The target is a DUF934 domain-containing protein from Pseudomonadota.

Target sequence: MSVLIRDGRVVDNLWPLLPEEEGAAAPLPAAGRILLHLPRWLEESRNPQRAACGVWLQPHEDPELLVPDLPTLPVIALSFPVFTDGRAYSQARLLRQRHGFQGELRAVGDVLRDQLSAMARCGFDAFLLRADQSPEAALAALGGGPRPPWPRWP

Starting minibinder sequence: MDEVEKNFYNFLLHFLLSNGFPLEEIPLDPPDEEELKKIKEKVKEFDIKKMYESLDEESLKSIFKGEEDKSLEELKKELEKKVEKFLQ

Folding the sequences together gives this model.
């Protein structure tokens, strides 16, 4: 079972993804707190219930499409299909450094404890761990040790 | 960059960030030729062999989309060739 880490704690996963195979037919929940894939997000541009939803981006999708909405977006999830795919790091840096996104930036997919510090450096502040990862080891990797184990760049 | 070059750059980005490469020296947009030259010079300072030895099958298959019928050993050897060519 996948575990969500935010602010150095295990927390309830309040923002489930609306599955895309159900996508266009399913109504948005009145209370929101759901993530939409980008195509569904764009389809709902005139639906006032979209304002309470977040967005889930695939790594090939351009975060620039979200720029008009960034001041009010509560959650953006960025996908790692495999842990070695660096595209989501670039998406996160664009959202934080160029566009000043201040909402929750969530890493999803192939999220391993050993990558959490690199993700945090790029602006992620929430981590949906892959189901086989220990939450305790992940918390330790983010802030439990007195020194990072990585070599310093000269 | 073509699709394989993009996939390799994305893998290289993961490797650099996981090993403490300075974030401020990685461009926000795809690098131009001068920026890429700087990255290449810094990558030569790493123990690149450790990068190959830690990869799992899923990661290698993602880098080499369309070449999934090659063995794990063949994919690792192909990656080593790409890194060596990149560093020249």

Every structure and outcome here is computed, so each verdict on binding is a prediction, not a measurement.

## Design 1

What does S59→L do in the binder's fourth helix?

Result: It is predicted to impair binding. Serine both packs against target T84 and hydrogen-bonds to it. Leucine keeps the packing but has no hydroxyl, so the lost bond is the likely cost. The starting design remains the running best.

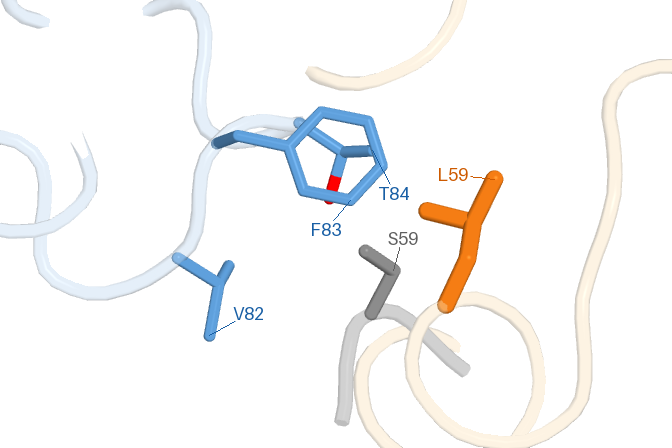
S59→L beside target V82, F83 and T84, with the old side chain gray, the new one orange and target residues blue. Dashes in these pictures mark polar contacts in a single prediction; the text counts only contacts that most of the models share.

## Design 2

How does N10→D fare in the binder's first helix?

Result: Predicted binding is impaired, so N10 stays. Aspartate still lies against target R87, but the backbone-to-backbone hydrogen bond with target G86 disappears. The added charge forms no salt bridge and may nudge the helix out of place.

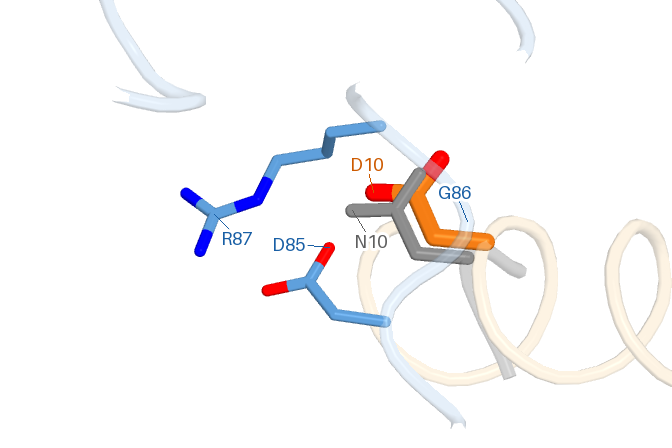
N10→D beside target D85, G86 and R87.

## Design 3

What happens with L16→F, further along that helix?

Result: This is predicted to impair binding severely, and is dropped. Neither side chain touches the target consistently, so the contacts do not explain the loss.

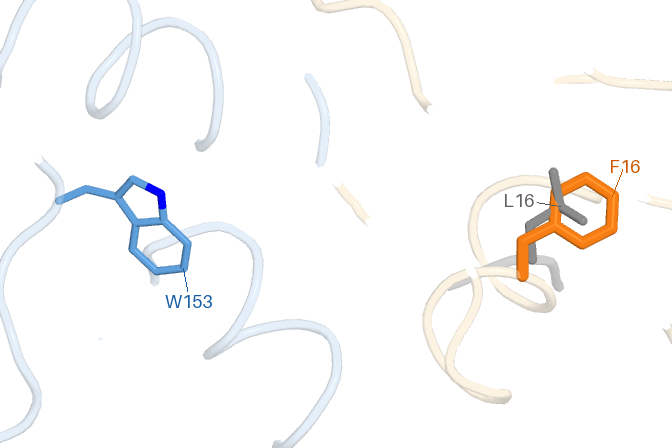
L16→F with target W153.

## Design 4

What about L23→Q, in the loop after the first helix?

Result: It is predicted to improve binding and becomes the running best. Glutamine keeps leucine's packing and backbone hydrogen bond with target R93, while its amide adds hydrogen bonds to target R93 and Q97. These plausibly outweigh the loss of binder F21's backbone bond to target R121.

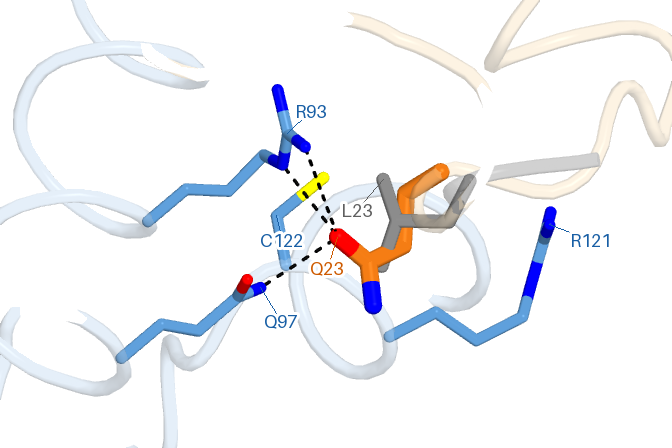
L23→Q among target R93, Q97, R121 and C122.

## Design 5

With Q23 in place, what does L17→F bring?

Result: The substitution is predicted to impair binding, so L17 is kept. Phenylalanine retains the packing against target Y89 and C122 and the backbone bond to target R121, and also reaches target R93. Binder S18 and Q23 gain hydrogen bonds, but binder H14 leaves target Q115 and binder P27 loses its backbone bond to R93. The ring may be too bulky to fit without displacing its neighbours.

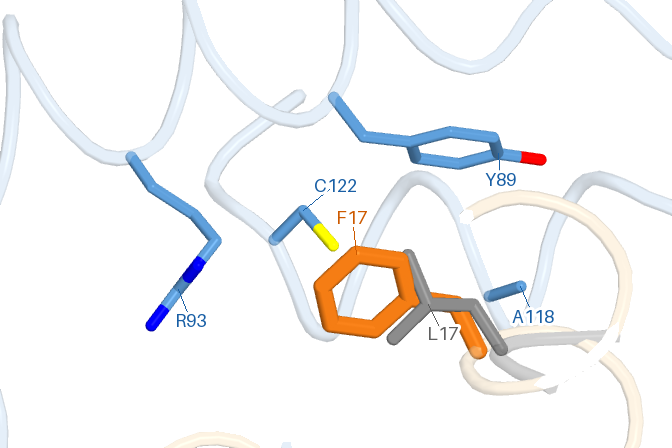
L17→F among target Y89, R93, A118 and C122.

## Design 6

Does F21→V, in the binder's loop, matter?

Result: Predicted binding is essentially unchanged, and design 4 remains the running best. Neither residue holds a lasting target contact. Elsewhere, gains and losses appear to cancel: binder N10, for example, trades its backbone bond with target G86 for a hydrogen bond to target S90.

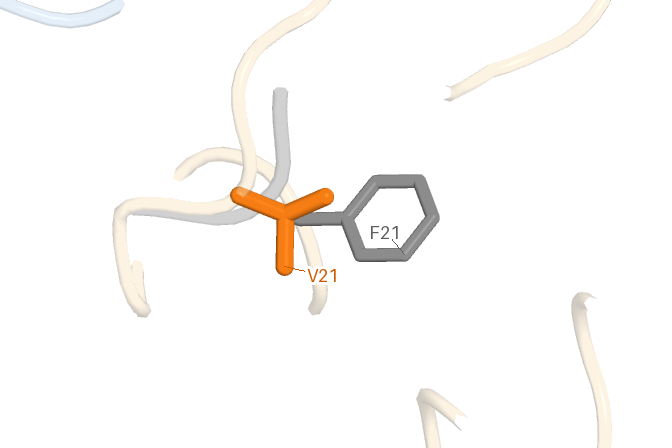
F21→V, with no target residue close enough to draw.

## Design 7

What follows from L13→V in the first helix?

Result: It is predicted to improve binding, giving a new running best. Leucine only grazes target G86 and S90, whereas valine packs against G86. Glycine has no side chain, so a shorter partner may let the helix settle closer. The gain comes even though the binder's loop loses some contacts with target R93 and Q97.

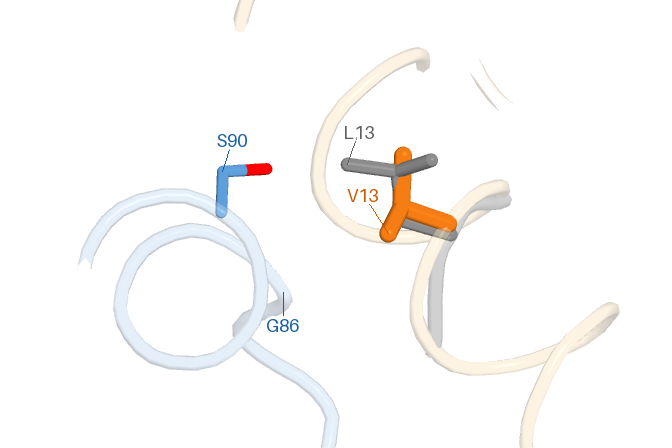
L13→V beside target G86 and S90.

## Design 8

How does the combination Q23→P + L28→E + K61→E fare?

Result: Together they are predicted to impair binding sharply, and none is kept. Proline retains the backbone bond to target R93 but gives up glutamine's other hydrogen bonds, packing against target R121 and C122 instead. Binder E28 leaves R93 for a salt bridge with target R98, while position 61 stays off the interface. Weaker contact with R93 may be responsible, but no single substitution can be blamed.

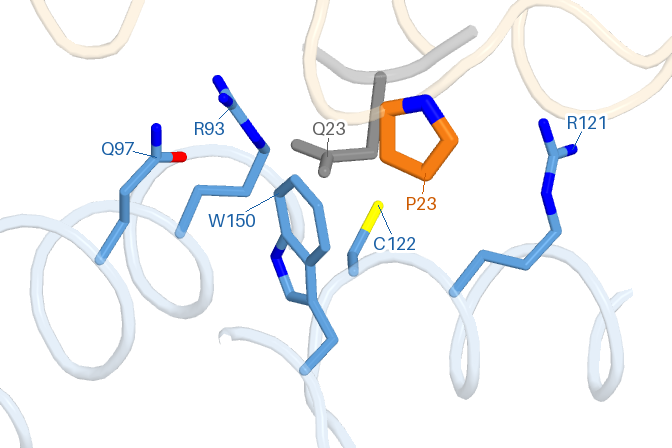
Q23→P among target R93, Q97, R121, C122 and W150.

## Design 9

What does E58→F do in the fourth helix?

Result: It is predicted to impair binding, and design 7 stays the running best. The ring only brushes target V82, as glutamate does, so it probably adds exposed hydrophobic surface for no return. Binder K65 no longer sits near the like-charged target R87, which should help, so the contacts leave the loss unexplained.

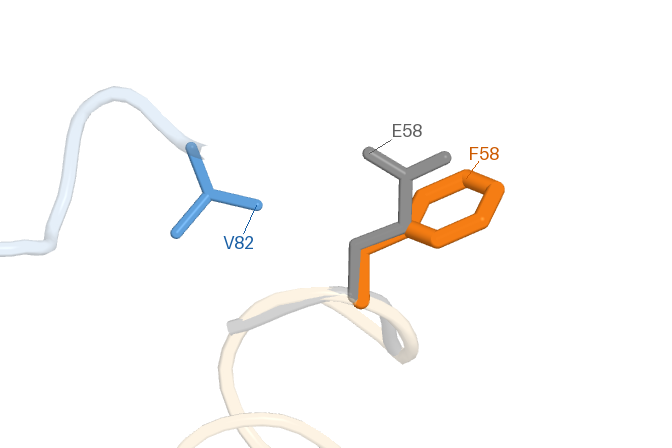
E58→F beside target V82.

## Design 10

What happens when the loop takes F21→V + Q23→V + L28→F?

Result: The set is predicted to improve binding, and all three pass into the running best. Binder V21 forms a backbone bond to target R121, which F21 scarcely reaches. V23 sheds glutamine's extra hydrogen bonds but keeps the packing and backbone bond with target R93. F28 spreads across target R93, L94 and Q97, where leucine touches only R93; a flat ring suits leucine and the nonpolar stems of such long polar side chains.

Elsewhere, binder N10 gains contacts with target G86 and S90, and binder V13 with target Y89, while binder D29 loses its salt bridge to target R98. F21→V alone makes no predicted difference in design 6, but the credit here cannot be divided.

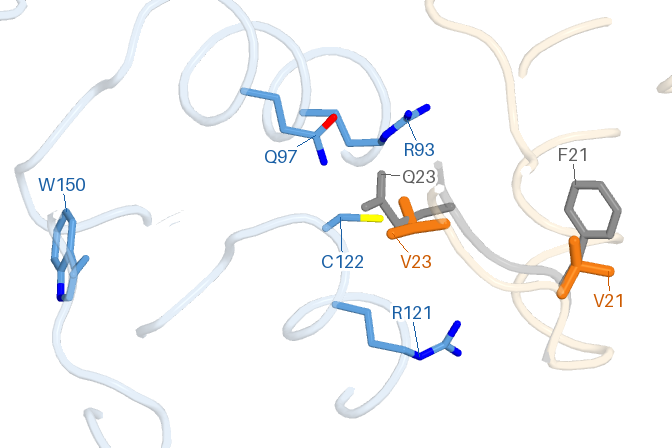
Q23→V and F21→V with target R93, Q97, R121, C122 and W150.

## Design 11

What comes of N7→D + F11→N + F28→Q?

Result: Predicted binding is greatly impaired, and the set is discarded. Binder position 7 loses its packing against target R87, and N11 only skims the target's T84–G86 stretch. Q28 keeps touching target R93 and hydrogen-bonds to target Q97, but loses target L94. The binder shifts on the target, pulling N10 off target S90 and V13 off target Y89. Any of the three substitutions could contribute.

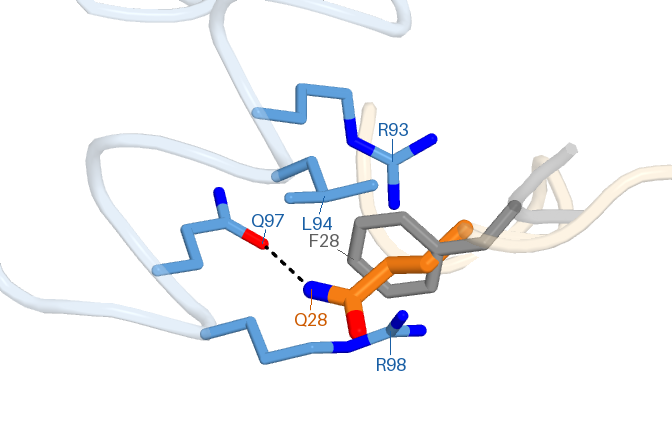
F28→Q among target R93, L94, Q97 and R98.

## Design 12

And L17→F + P27→E + D29→M?

Result: This trio is predicted to impair binding heavily and is not kept. No reliable bound arrangement emerges, so the new contacts are unknown. In the running best, L17 packs against target Y89 and C122, P27's backbone bonds to target R93, and D29 just grazes target S90. Design 5 makes L17→F a suspect, without clearing the other two.

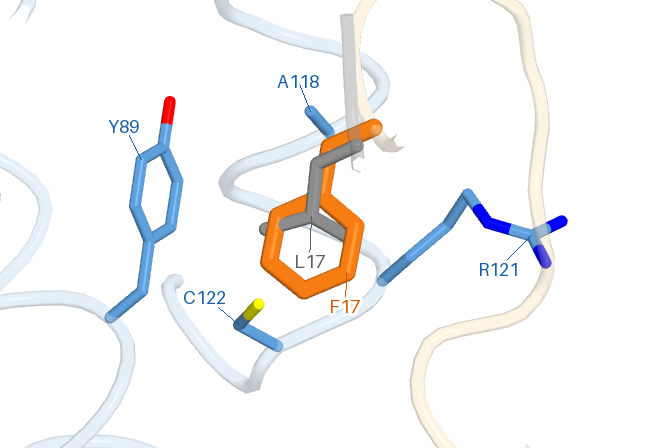
L17→F with target Y89, A118, R121 and C122.

## Design 13

What does F11→E do on its own in the first helix?

Result: It is predicted to impair binding severely, so F11 stays. The ring makes only glancing contact with target T84, yet without it the binder's placement becomes uncertain. It may support the binder's own fold, or glutamate may be unwelcome near target D85; the contacts cannot decide.

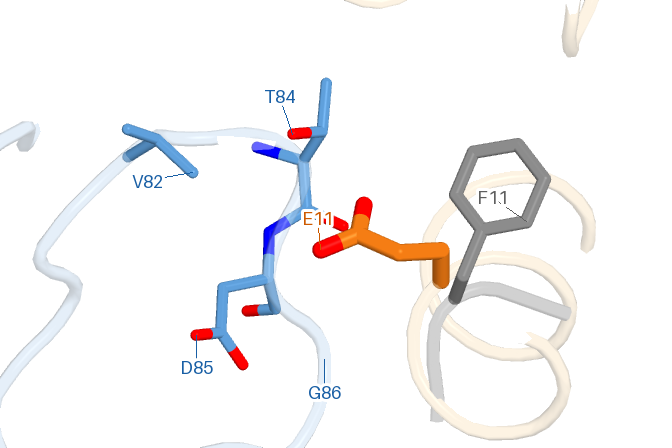
F11→E, laid onto the earlier design's pose, beside target V82, T84, D85 and G86.

## Design 14

How does the binder respond to V13→E + L17→R + L55→P?

Result: Binding is predicted to be strongly impaired, and design 10 remains the running best. Originally, V13 and L17 both pack against target Y89, and L55 against target T84; the variant has no trustworthy placement. Putting charges on a hydrophobic patch is plausibly costly, and proline may distort the loop, but these effects cannot be separated.

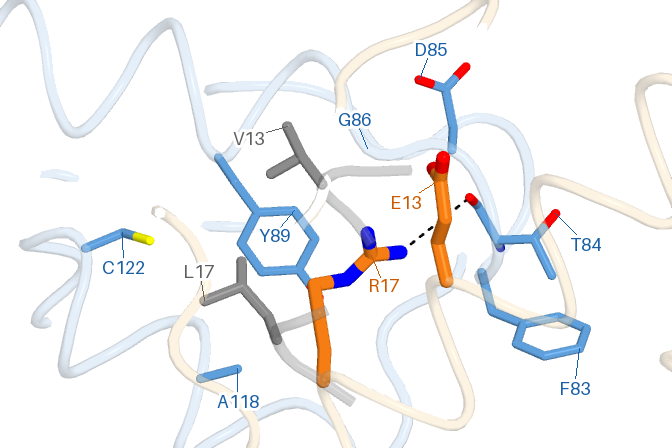
L17→R and V13→E with target F83, T84, D85, G86, Y89, A118 and C122.

## Design 15

What about N7→S, early in the first helix?

Result: This is predicted to impair binding by a wide margin, and N7 is retained. Asparagine packs against target R87, whereas serine makes no lasting contact. The hydrogen bonds from binder N10 to target S90 and from binder S62 to target D85 also vanish. Aspartate loses the same R87 contact in design 11, suggesting that the neutral amide helps seat this end of the helix.

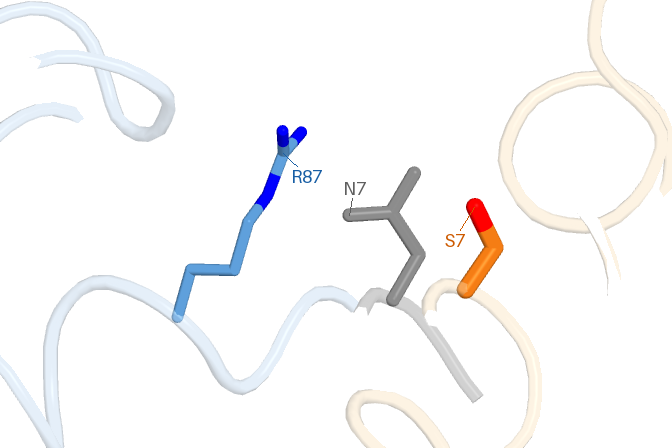
N7→S beside target R87.

## Design 16

What does L17→W do in the first helix?

Result: It is predicted to impair binding drastically, and is dropped. Leucine fits against target Y89 and C122, while tryptophan yields no dependable bound structure. Taken with design 5, this suggests a site with little room for a ring.

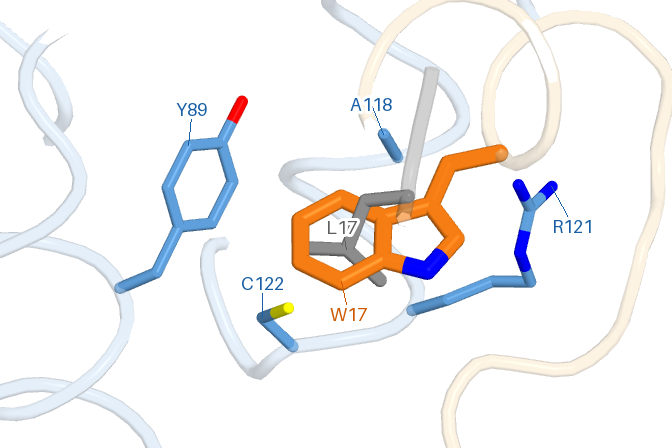
L17→W with target Y89, A118, R121 and C122.

## What the target favors

Design 10 is the overall best, carrying L13→V + F21→V + L23→V + L28→F relative to the start. It is predicted to bind far better than the starting design, with a confidently modelled interface.

Final sequence: MDEVEKNFYNFLVHFLLSNGVPVEEIPFDPPDEEELKKIKEKVKEFDIKKMYESLDEESLKSIFKGEEDKSLEELKKELEKKVEKFLQ

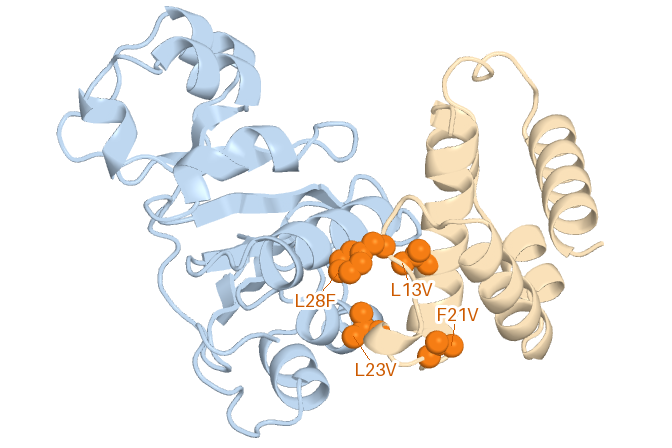
The final complex, with the target pale blue, the binder pale orange and side chains that differ from the start as orange spheres.

Along the binder's first helix, the predictions favor neutral amides at N7 and N10 against target R87, with N10 also bonding to target G86 and S90. They favor compact hydrophobic side chains at V13 and L17 against target Y89, with L17 also meeting target C122. Binder H14 packs against target F83 and T84 in the model, though it is never varied.

In the loop, the modelled interface rests on backbone hydrogen bonds from binder V21 to target R121 and from binder V23, I26 and P27 to target R93. Position 23 accommodates glutamine or valine, and the best design lays an aromatic F28 across target R93, L94 and Q97. In the fourth helix, the predictions favor a small hydrogen-bonding side chain at S59 for target T84, while the untested S62 bonds to target D85.

The predictions argue against rings at binder positions 16, 17 and 58, acids at 10 and 11, serine at 7 and leucine at 59. Although the target presents several arginines, no design that adds an acidic residue is predicted to improve binding; close packing and hydrogen bonds appear to serve it better.